# Editing an antibody Fv against ferredoxin:thioredoxin reductase

The target is ferredoxin:thioredoxin reductase from Spirochaetota.

Target sequence: MTDRTEEQTNQFIRKVAEKRGWVPNPDAAFVESLAEGLTVNVNRYGYYLCPCRDGEGNRSDDTDIVCPCAYAAQDIREYGQCFCGLFLSPEKGRDNPEVAQIPERRYRQS

Starting Fv, numbered sequentially along each chain: VH: EVQLQQSGTVLARPGASVKMSCEASGYTSTFDHMHWVKQRPGQGLEWIGAILPLNGITSYIQKFKGKAKLTAVTSTTSVYMELSSLTNEDSAVYYCTLVQQKDIEIYWGQGTLVTVSA VL: EIVLTQSPVTLSVTPGDSVSLSCRASRDVRNLFHWFQQTSHESPRLLIKYISELESGIPSRFSGSGSGTDFTLSINSVETEDFGMYFCQQLRQRRSTFGGGTKLEIK

Predicted complex (target, then binder):
């Protein structure tokens, strides 16, 4: 009914980065792709479910993978990027913004 | 028009590995996942896993962890599935599918037949 | 894992009959639910998306209904080309699941 737009999702991404001391990935096409996925997910599930991970489709089971996911701070500290590559450390954003696959932290410690 | 083209029939022996491919044409995906589905003769459809070609991130159903490995050519719609330690239970048709989330379209490849026999 | 249970397993009918195929989900799948047809050894094709939206090119004798956990595919006046397998699918989770299928066969 009151669907979110990609403009609202882009605004959300910028606000998260600002508040957490991160920068969005400078590759505009890459960010646009993730923003589309986040927009589909918020309209489908009611929350910004990570577009790169398999969720259960309800908030209580997905809390740790609602963007920004619970693992983003540790991943950015360790690798300069979050799992999806949407958010980077300021240093990586300036010096080496190219993202890579990083290990999944979600299930590392049961 | 979107079309998914899969690689050809594979004959393999038990214990071997096979790698098959799927390529989408007719559009460029940005966030849509490529999925893999198994269908043994006379059986239903069994979901294996999915890969996001944008960044190579995968998910699998538990049964296929360690059995199937999905990879993609960076930032393309070309994806691969490798099946390892083949047994007779792996003899099936394997489909790739593309789920276009924005337009609610689901496309199927023509399937790859894998036959495992001694 | 969300389990989809289709019934009946087999449905034998004469062309011209109207039929209903059932699919029940073990959990609420909202509207993230689709129907597929497989009438040969070819790959399945999408019939109905989001419970009730007819896919382009699918005859209007096909319709879908239901919500949440209980879904129905209806075929009004079955034609000879309709015989084959029908599968339901949920996509609420990316680890998608399919029903076991219903075989529609000529009596």
């Amino acid at each position: 009914m009151t669907d979110r737009t990609e403009e609202q999702t882009n605004q959300f991404i910028r606000k998260v980065a600002e508040k957490r001391g991160w920068v969005p990935n400078p590759d505009a096409a890459f960010v646009e792709s993730l923003a589309e996925g986040l927009t589909v997910n918020v309209n489908r599930y009611g929350y910004y479910l990570c577009p790169c991970r398999d969720g259960e489709g309800n908030r209580s089971d997905d809390t740790d993978i609602v963007c920004p996911c619970a693992y983003a701070a540790q991943d950015i500290r360790e690798y300069g990027q979050c799992f999806c590559g949407l958010f980077l450390s300021p240093e990586k954003g300036r010096d080496n913004p190219e993202v890579a696959q990083i290990p999944e932290r979600r299930y590392r410690q049961s | 028009e979107v079309q998914l083209q899969q690689s050809g029939t594979v004959l393999a022996r038990p214990g071997a590995s096979v790698k098959m491919s799927c390529e989408a044409s007719g559009y460029t995906s940005t966030f849509d996942h490529m999925h893999w589905v198994k269908q043994r003769p006379g059986q239903g459809l069994e979901w294996i896993g999915a890969i996001l070609p944008l960044n190579g991130i995968t998910s699998y159903i538990q049964k296929f962890k360690g059995k199937a490995k999905l990879t993609a050519v960076t930032s393309t719609t070309s994806v691969y599935m490798e099946l390892s330690s083949l047994t007779n239970e792996d003899s099936a048709v394997y489909y790739c599918t593309l789920v276009q989330q924005k337009d609610i379209e689901i496309y199927w490849g023509q399937g790859t037949l894998v036959t495992v026999s001694a | 894992e969300i389990v989809l249970t289709q019934s009946p397993v087999t449905l034998s009918v004469t062309p011209g009959d109207s039929v209903s195929l059932s699919c029940r989900a073990s959990r609420d799948v909202r509207n993230l639910f689709h129907w597929f047809q497989q009438t040969s050894h070819e790959s399945p094709r999408l019939l109905i998306k989001y419970i009730s939206e007819l896919e382009s090119g699918i005859p209007s004798r096909f319709s879908g209904s239901g919500s949440g956990t209980d879904f129905t595919l209806s075929i009004n006046s079955v034609e000879t080309e309709d015989f084959g397998m029908y599968f339901c699918q949920q996509l609420r989770q990316r680890r998608s699941t399919f029903g076991g299928g219903t075989k529609l066969e000529i009596k």

Every structure and binding outcome here is a prediction from a modeled interface, with nothing measured.

## Heavy-chain H33R and light-chain R94T

The first design changes H to R at heavy-chain position 33 and R to T at light-chain position 94. H33 only grazes target P51, while R94 hydrogen-bonds to the target backbone at P51 and R53 and rests against R53 and D54. With these edits, the binder's predicted hold on the target tightens, and this design becomes the baseline.

R33 forms a salt bridge with target D54, whose bridge to light-chain R95 disappears. T94 hydrogen-bonds to D54 and the G55 backbone. A small polar residue may suit this target loop while the heavy chain supplies the charge, but neither edit is isolated.

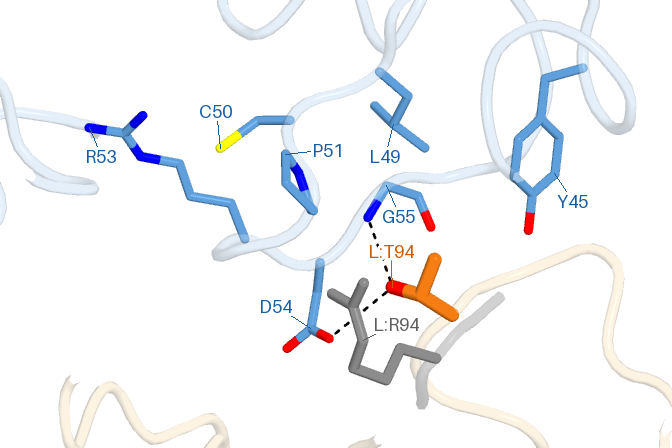
Light-chain R94T beside target P51, R53, D54 and G55, with the old side chain gray, the new one orange and target residues blue. Each close-up shows one of several predicted models, with close polar atoms joined by dashes; the text counts only contacts that most of the models share.

## Heavy-chain F31H and Q101Y

The heavy-chain edits are F to H at position 31 and Q to Y at position 101. F31, in CDR-H1, lies across target helix residues S33, E36, G37 and V40; Q101, in CDR-H3, touches target V40 and hydrogen-bonds to R44. Against the target, this form is predicted to perform worse than the baseline.

H31 hydrogen-bonds to E36 but no longer reaches G37 or V40. Y101 leans on V40 and R44 without the hydrogen bond. Either loss could contribute.

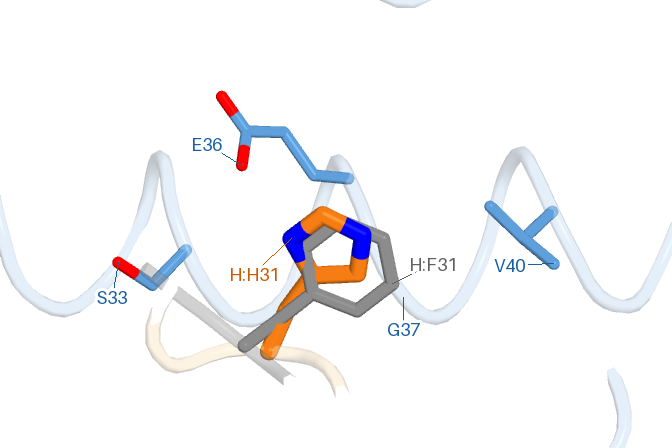
Heavy-chain F31H with target S33, E36, G37 and V40.

## Heavy-chain F31R and G56Q

This design changes F to R at heavy-chain position 31, on the target helix, and G to Q at heavy-chain position 56, whose backbone hydrogen-bonds to target Q101. When these edits enter the baseline, predicted binding is essentially unchanged, and they are not kept.

R31 exchanges contact with G37 and V40 for a salt bridge to E36. Q56 retains the backbone bond and adds packing against target Q101. The gains may roughly offset the lost helix coverage.

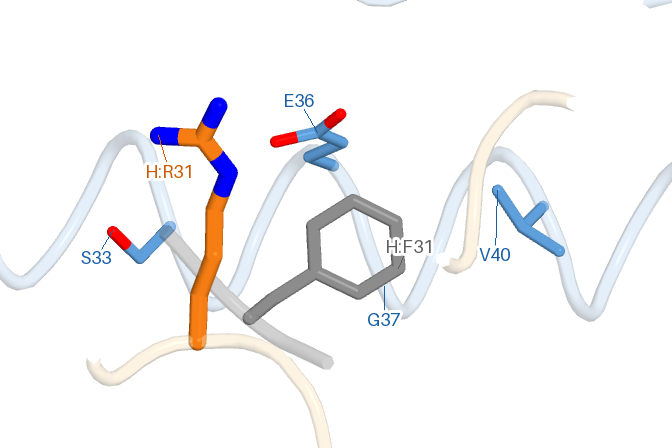
Heavy-chain F31R with target S33, E36, G37 and V40.

## Heavy-chain F31L

A single edit, F to L at heavy-chain position 31, replaces the ring covering target S33, E36, G37 and V40. Against the target, the variant performs worse than the baseline in the prediction.

L31 leaves that patch and touches target L34 instead. Hydrophobicity alone seems insufficient: a flat ring can cover the surface exposed at G37, which branched leucine apparently cannot.

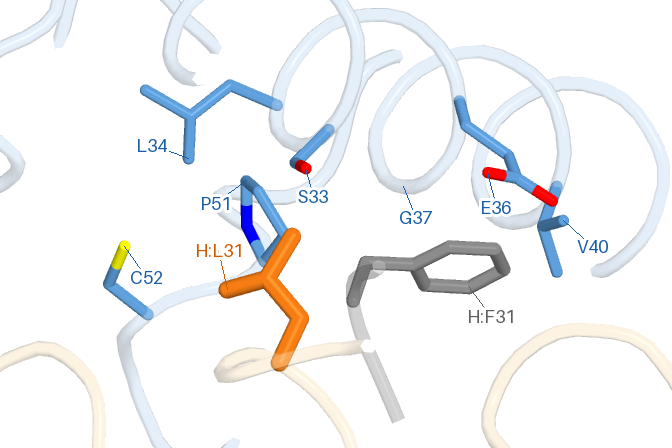
Heavy-chain F31L with target S33, L34, E36, G37 and V40.

## Heavy-chain S59R

The edit is S to R at heavy-chain position 59, where serine hydrogen-bonds to target D54. Once it is introduced, the Fv is predicted to become a much weaker binder.

R59 forms a salt bridge with D54, while light-chain L91 loses a backbone bond to target Y45. These contacts hardly explain so large a decline. Heavy-chain R33 already pairs with D54, so another arginine may crowd the site with bulk and positive charge.

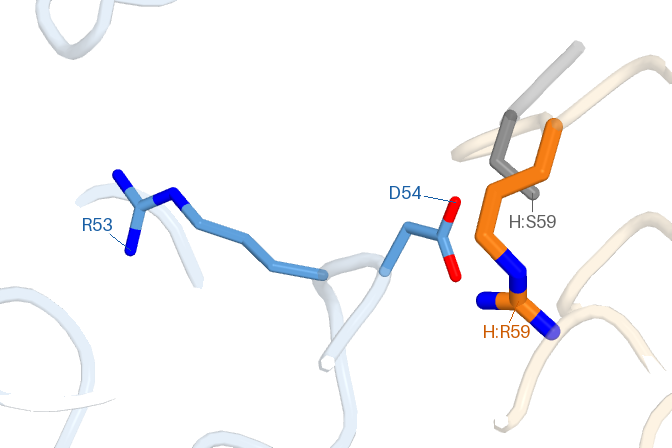
Heavy-chain S59R with target R53 and D54.

## Heavy-chain L54F and N55K

In heavy-chain CDR-H2, the edits are L to F at position 54 and N to K at position 55. L54 nestles against target F30, S33 and L34; N55 touches F30 and hydrogen-bonds to the C84 backbone. With these edits, the modeled hold on the target loosens sharply.

F54 retains only F30. K55 gives up asparagine's contacts and bonds to target Q101 through its backbone. The larger residues probably fit poorly here, though their effects cannot be separated.

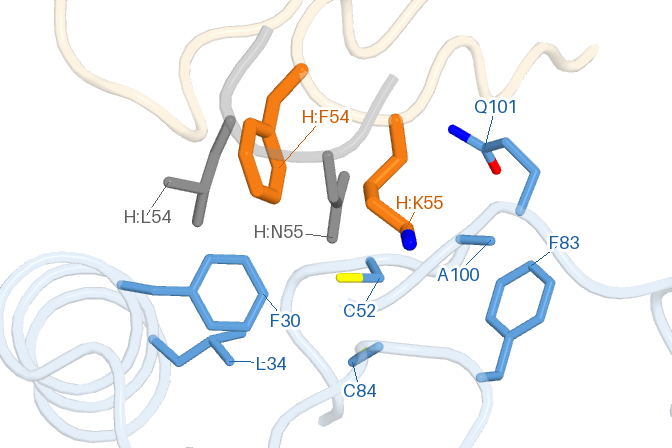
Heavy-chain L54F and N55K with target F30, L34, C84 and Q101.

## Heavy-chain I57G and light-chain L32P

This design changes I to G at heavy-chain position 57 and L to P at light-chain position 32. I57 sits against target C52 and F83, and L32 against target R44. This form is expected to bind less well than the baseline.

P32 still meets R44, but G57 merely brushes target Q101. The binder shifts, and heavy-chain R33 loses its bridge to target D54. Removing a hydrophobic anchor is a plausible cause, although proline may also disturb CDR-L1.

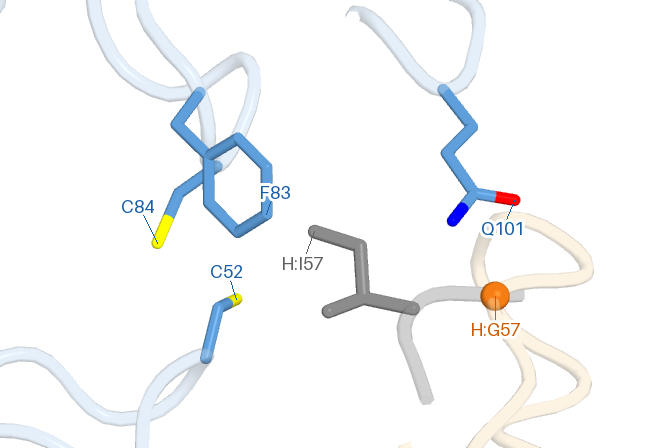
Heavy-chain I57G with target C52, F83 and Q101.

## Light-chain Q93T

The edit is Q to T at light-chain position 93, in CDR-L3, where glutamine both touches and hydrogen-bonds to target E56. When it is introduced, predicted binding improves, making this the new baseline.

T93 keeps the packing without the hydrogen bond. Elsewhere, the light-chain E1 backbone bonds to E56, and heavy-chain K102 and I104 meet target V40 and R44, respectively, while some other packing is lost. The shorter side chain may let its surroundings settle more favorably.

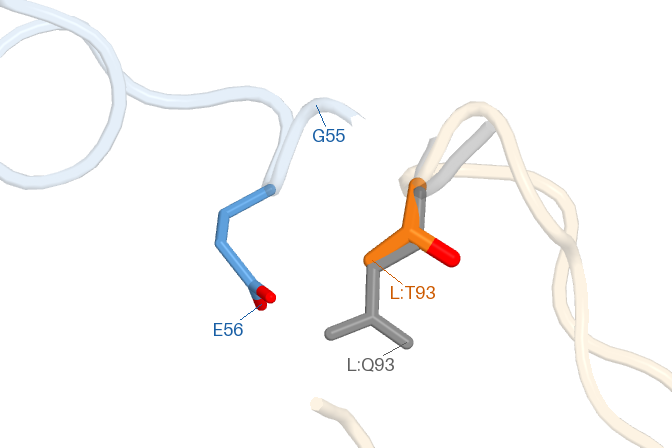
Light-chain Q93T with target G55 and E56.

## Heavy-chain N55I and Q101E

The heavy-chain edits are N to I at position 55 and Q to E at position 101. N55 touches target F30 and bonds to the C84 backbone, while Q101 hydrogen-bonds to target R44. Against the target, the variant is predicted to perform far worse than the baseline.

E101 gains a salt bridge to R44. I55 contacts F30 and C84, and its backbone bonds to target Q101, but its side chain cannot hydrogen-bond. Leaving the C84 backbone without that partner may be costly, as may desolvating the new glutamate.

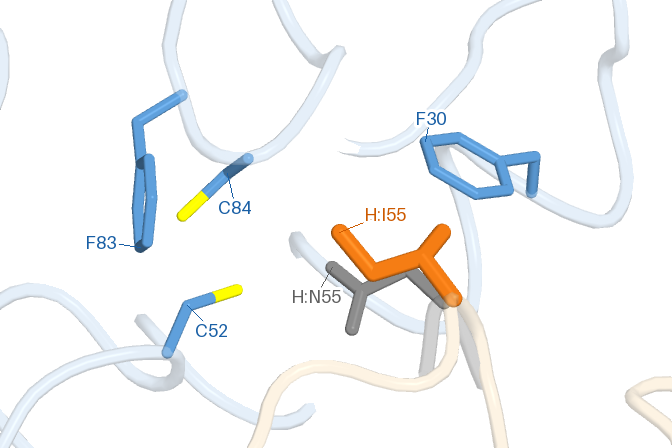
Heavy-chain N55I with target F30 and C84.

## Heavy-chain T30S and N55I

Here the heavy chain takes T to S at position 30 and N to I at position 55. T30 scarcely reaches target S33, and N55 engages target F30 and the C84 backbone. Once these edits are made, the Fv becomes a weaker binder in the model.

S30 hydrogen-bonds to S33, while I55 again forfeits the C84 bond. That recurring loss suggests asparagine's amide matters, though position 55 is never edited alone.

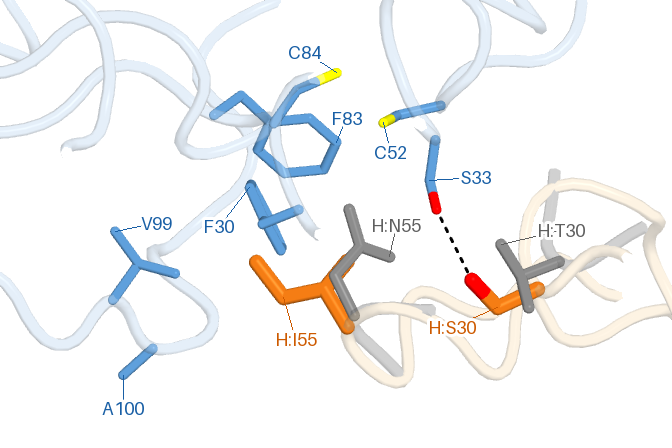
Heavy-chain T30S and N55I with target F30, S33 and C84.

## Heavy-chain S29R and L54Y

The heavy-chain edits are S to R at position 29, which has no stable target contact, and L to Y at position 54, which meets target F30, S33 and L34. With this pair, the predicted hold loosens greatly.

R29 forms a salt bridge with target E36. Y54 keeps F30 but leaves S33 and L34 for C52, the C84 backbone and target Q101. Heavy-chain N55 loses its F30 and C84 contacts. As with F54, a ring may be too bulky for leucine's site.

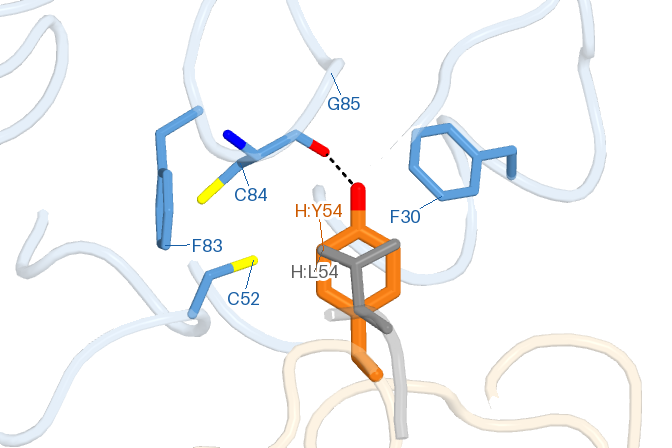
Heavy-chain L54Y with target F30, C52 and C84, the old binder laid onto the new pose.

## Heavy-chain T30S and D103E

This design pairs T to S at heavy-chain position 30 with D to E at heavy-chain position 103. T30 only skims target S33, and D103 makes no lasting target contact. This form is predicted to perform better than the baseline and replaces it.

S30 hydrogen-bonds to S33, this time with N55 intact. New backbone-mediated bonds link heavy-chain Q101 to target R44 and light-chain T94 to target R53. E103 makes no lasting contact either, but could influence the shape of CDR-H3, so serine cannot take sole credit.

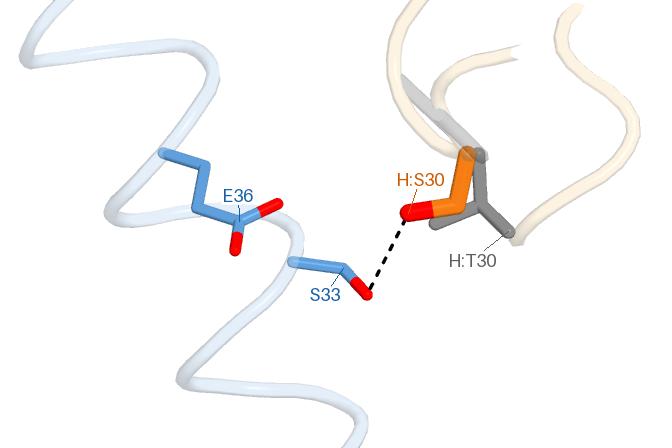
Heavy-chain T30S with target S33 and E36.

## Light-chain R27A

The edit is R to A at light-chain position 27. This CDR-L1 arginine lies along target E56, forming a salt bridge and a hydrogen bond to its backbone. When alanine is introduced, predicted binding is greatly weakened.

A27 has no persistent target contact, and the bonds from light-chain E1 to target E56 and light-chain R92 to target G57 also vanish. Arginine's reach and charge appear to secure this acidic loop for its neighbors.

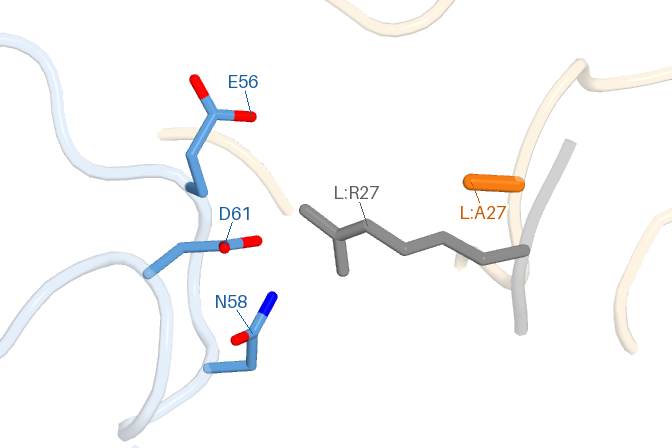
Light-chain R27A with target E56, N58 and D61.

## Light-chain T93Q and T94I

The light-chain edits are T back to Q at position 93 and T to I at position 94. T93 touches target E56; T94 touches target Y45 and hydrogen-bonds to the R53 and G55 backbone. The variant is computed to perform worse than the baseline.

Q93 regains its E56 bond. I94 trades threonine's contacts for packing and a backbone bond with target D54, and heavy-chain R33 loses its salt bridge. The missing hydroxyl may matter, but undoing the favorable edit at 93 could itself explain the decline.

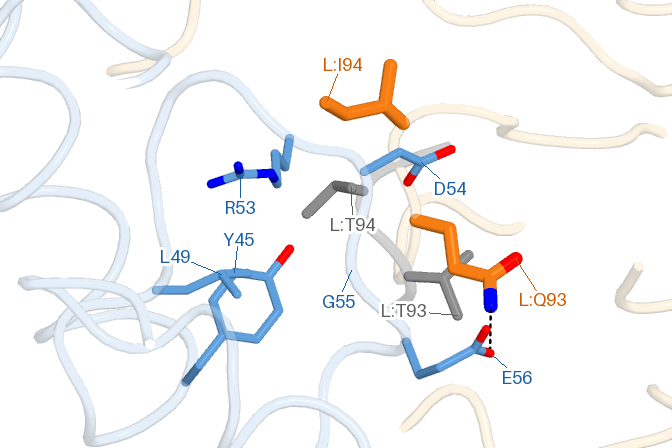
Light-chain T93Q and T94I with target Y45, R53, D54, G55 and E56.

## Heavy-chain Q101E and I104L

The heavy-chain edits are Q to E at position 101, whose backbone bonds to target R44, and I to L at position 104, which rests against R44. Once they are introduced, the Fv is expected to be a weaker binder.

Both contacts survive, and E101 adds a salt bridge. However, light-chain L91 loses its backbone bond to R44, and light-chain T94 leaves target Y45. The contacts give no clear explanation; the bridge may not repay the rearrangement around it.

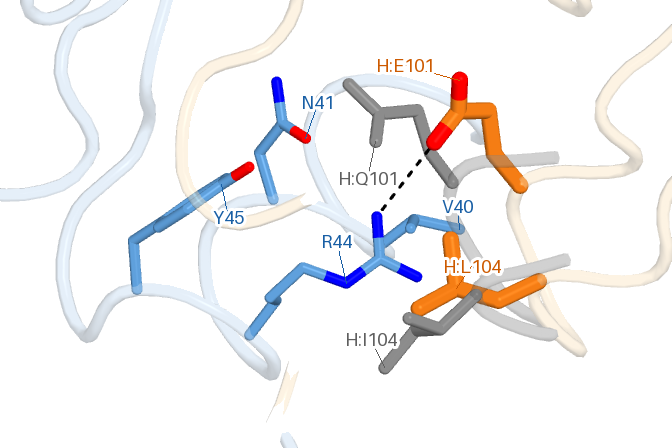
Heavy-chain Q101E and I104L with target V40, R44 and Y45.

## Heavy-chain F31Y and light-chain L32T

This design changes F to Y at heavy-chain position 31 and L to T at light-chain position 32. F31 covers target E36, G37 and V40, while L32 now only grazes target R44. With these edits, the predicted hold is about the same, and the baseline stays.

Y31 covers the same patch, and T32 remains peripheral. Keeping the six-membered ring probably preserves the fit.

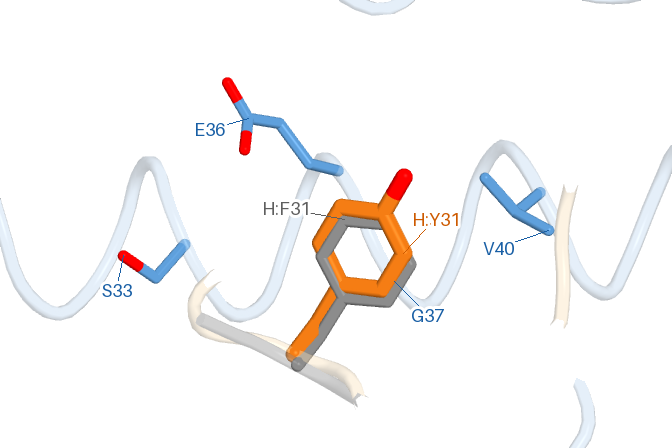
Heavy-chain F31Y with target E36, G37 and V40.

## The best design

The best design carries heavy-chain T30S, H33R and D103E with light-chain Q93T and R94T. It is predicted to bind far better than the starting Fv, with a confidently modeled interface.

Final sequence: VH: EVQLQQSGTVLARPGASVKMSCEASGYTSSFDRMHWVKQRPGQGLEWIGAILPLNGITSYIQKFKGKAKLTAVTSTTSVYMELSSLTNEDSAVYYCTLVQQKEIEIYWGQGTLVTVSA VL: EIVLTQSPVTLSVTPGDSVSLSCRASRDVRNLFHWFQQTSHESPRLLIKYISELESGIPSRFSGSGSGTDFTLSINSVETEDFGMYFCQQLRTTRSTFGGGTKLEIK

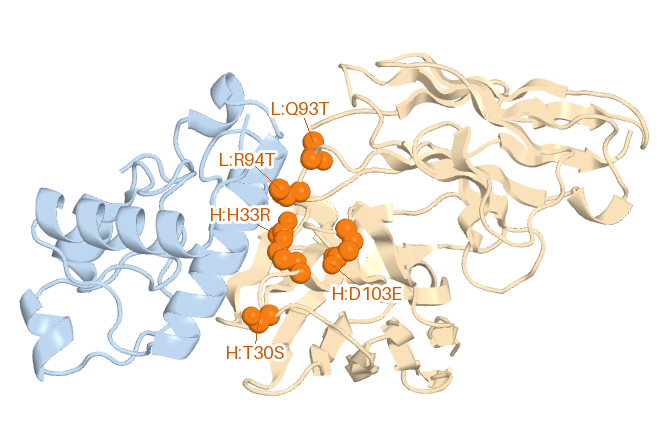
The final complex, with the target pale blue, the binder pale orange and side chains that differ from the start as orange spheres.

## What this target wants from a binder

Along the target's acidic loop, the predictions favor arginine at light-chain 27 for E56 and at heavy-chain 33 for D54. They favor compact polar residues nearby: threonine at light-chain 93 and 94, and serine at heavy-chain 59.

On the target helix, they favor F or Y at heavy-chain 31 over E36, G37 and V40, with R apparently tolerated, and serine at heavy-chain 30 facing S33. Around target F30, C52, F83 and C84, they favor heavy-chain L54 and I57 for packing and N55 for its bond to the target backbone. At target R44, heavy-chain Q101 and I104 remain preferred. Many of these preferences rest on paired edits.

The predictions argue most directly against removing light-chain R27 or placing leucine at heavy-chain 31 or arginine at heavy-chain 59. Designs with rings at heavy-chain 54, or with heavy-chain N55, I57 or Q101 replaced, also fare worse. An added salt bridge is no guarantee of better predicted binding, and seems most useful when the surrounding packing and backbone bonds survive.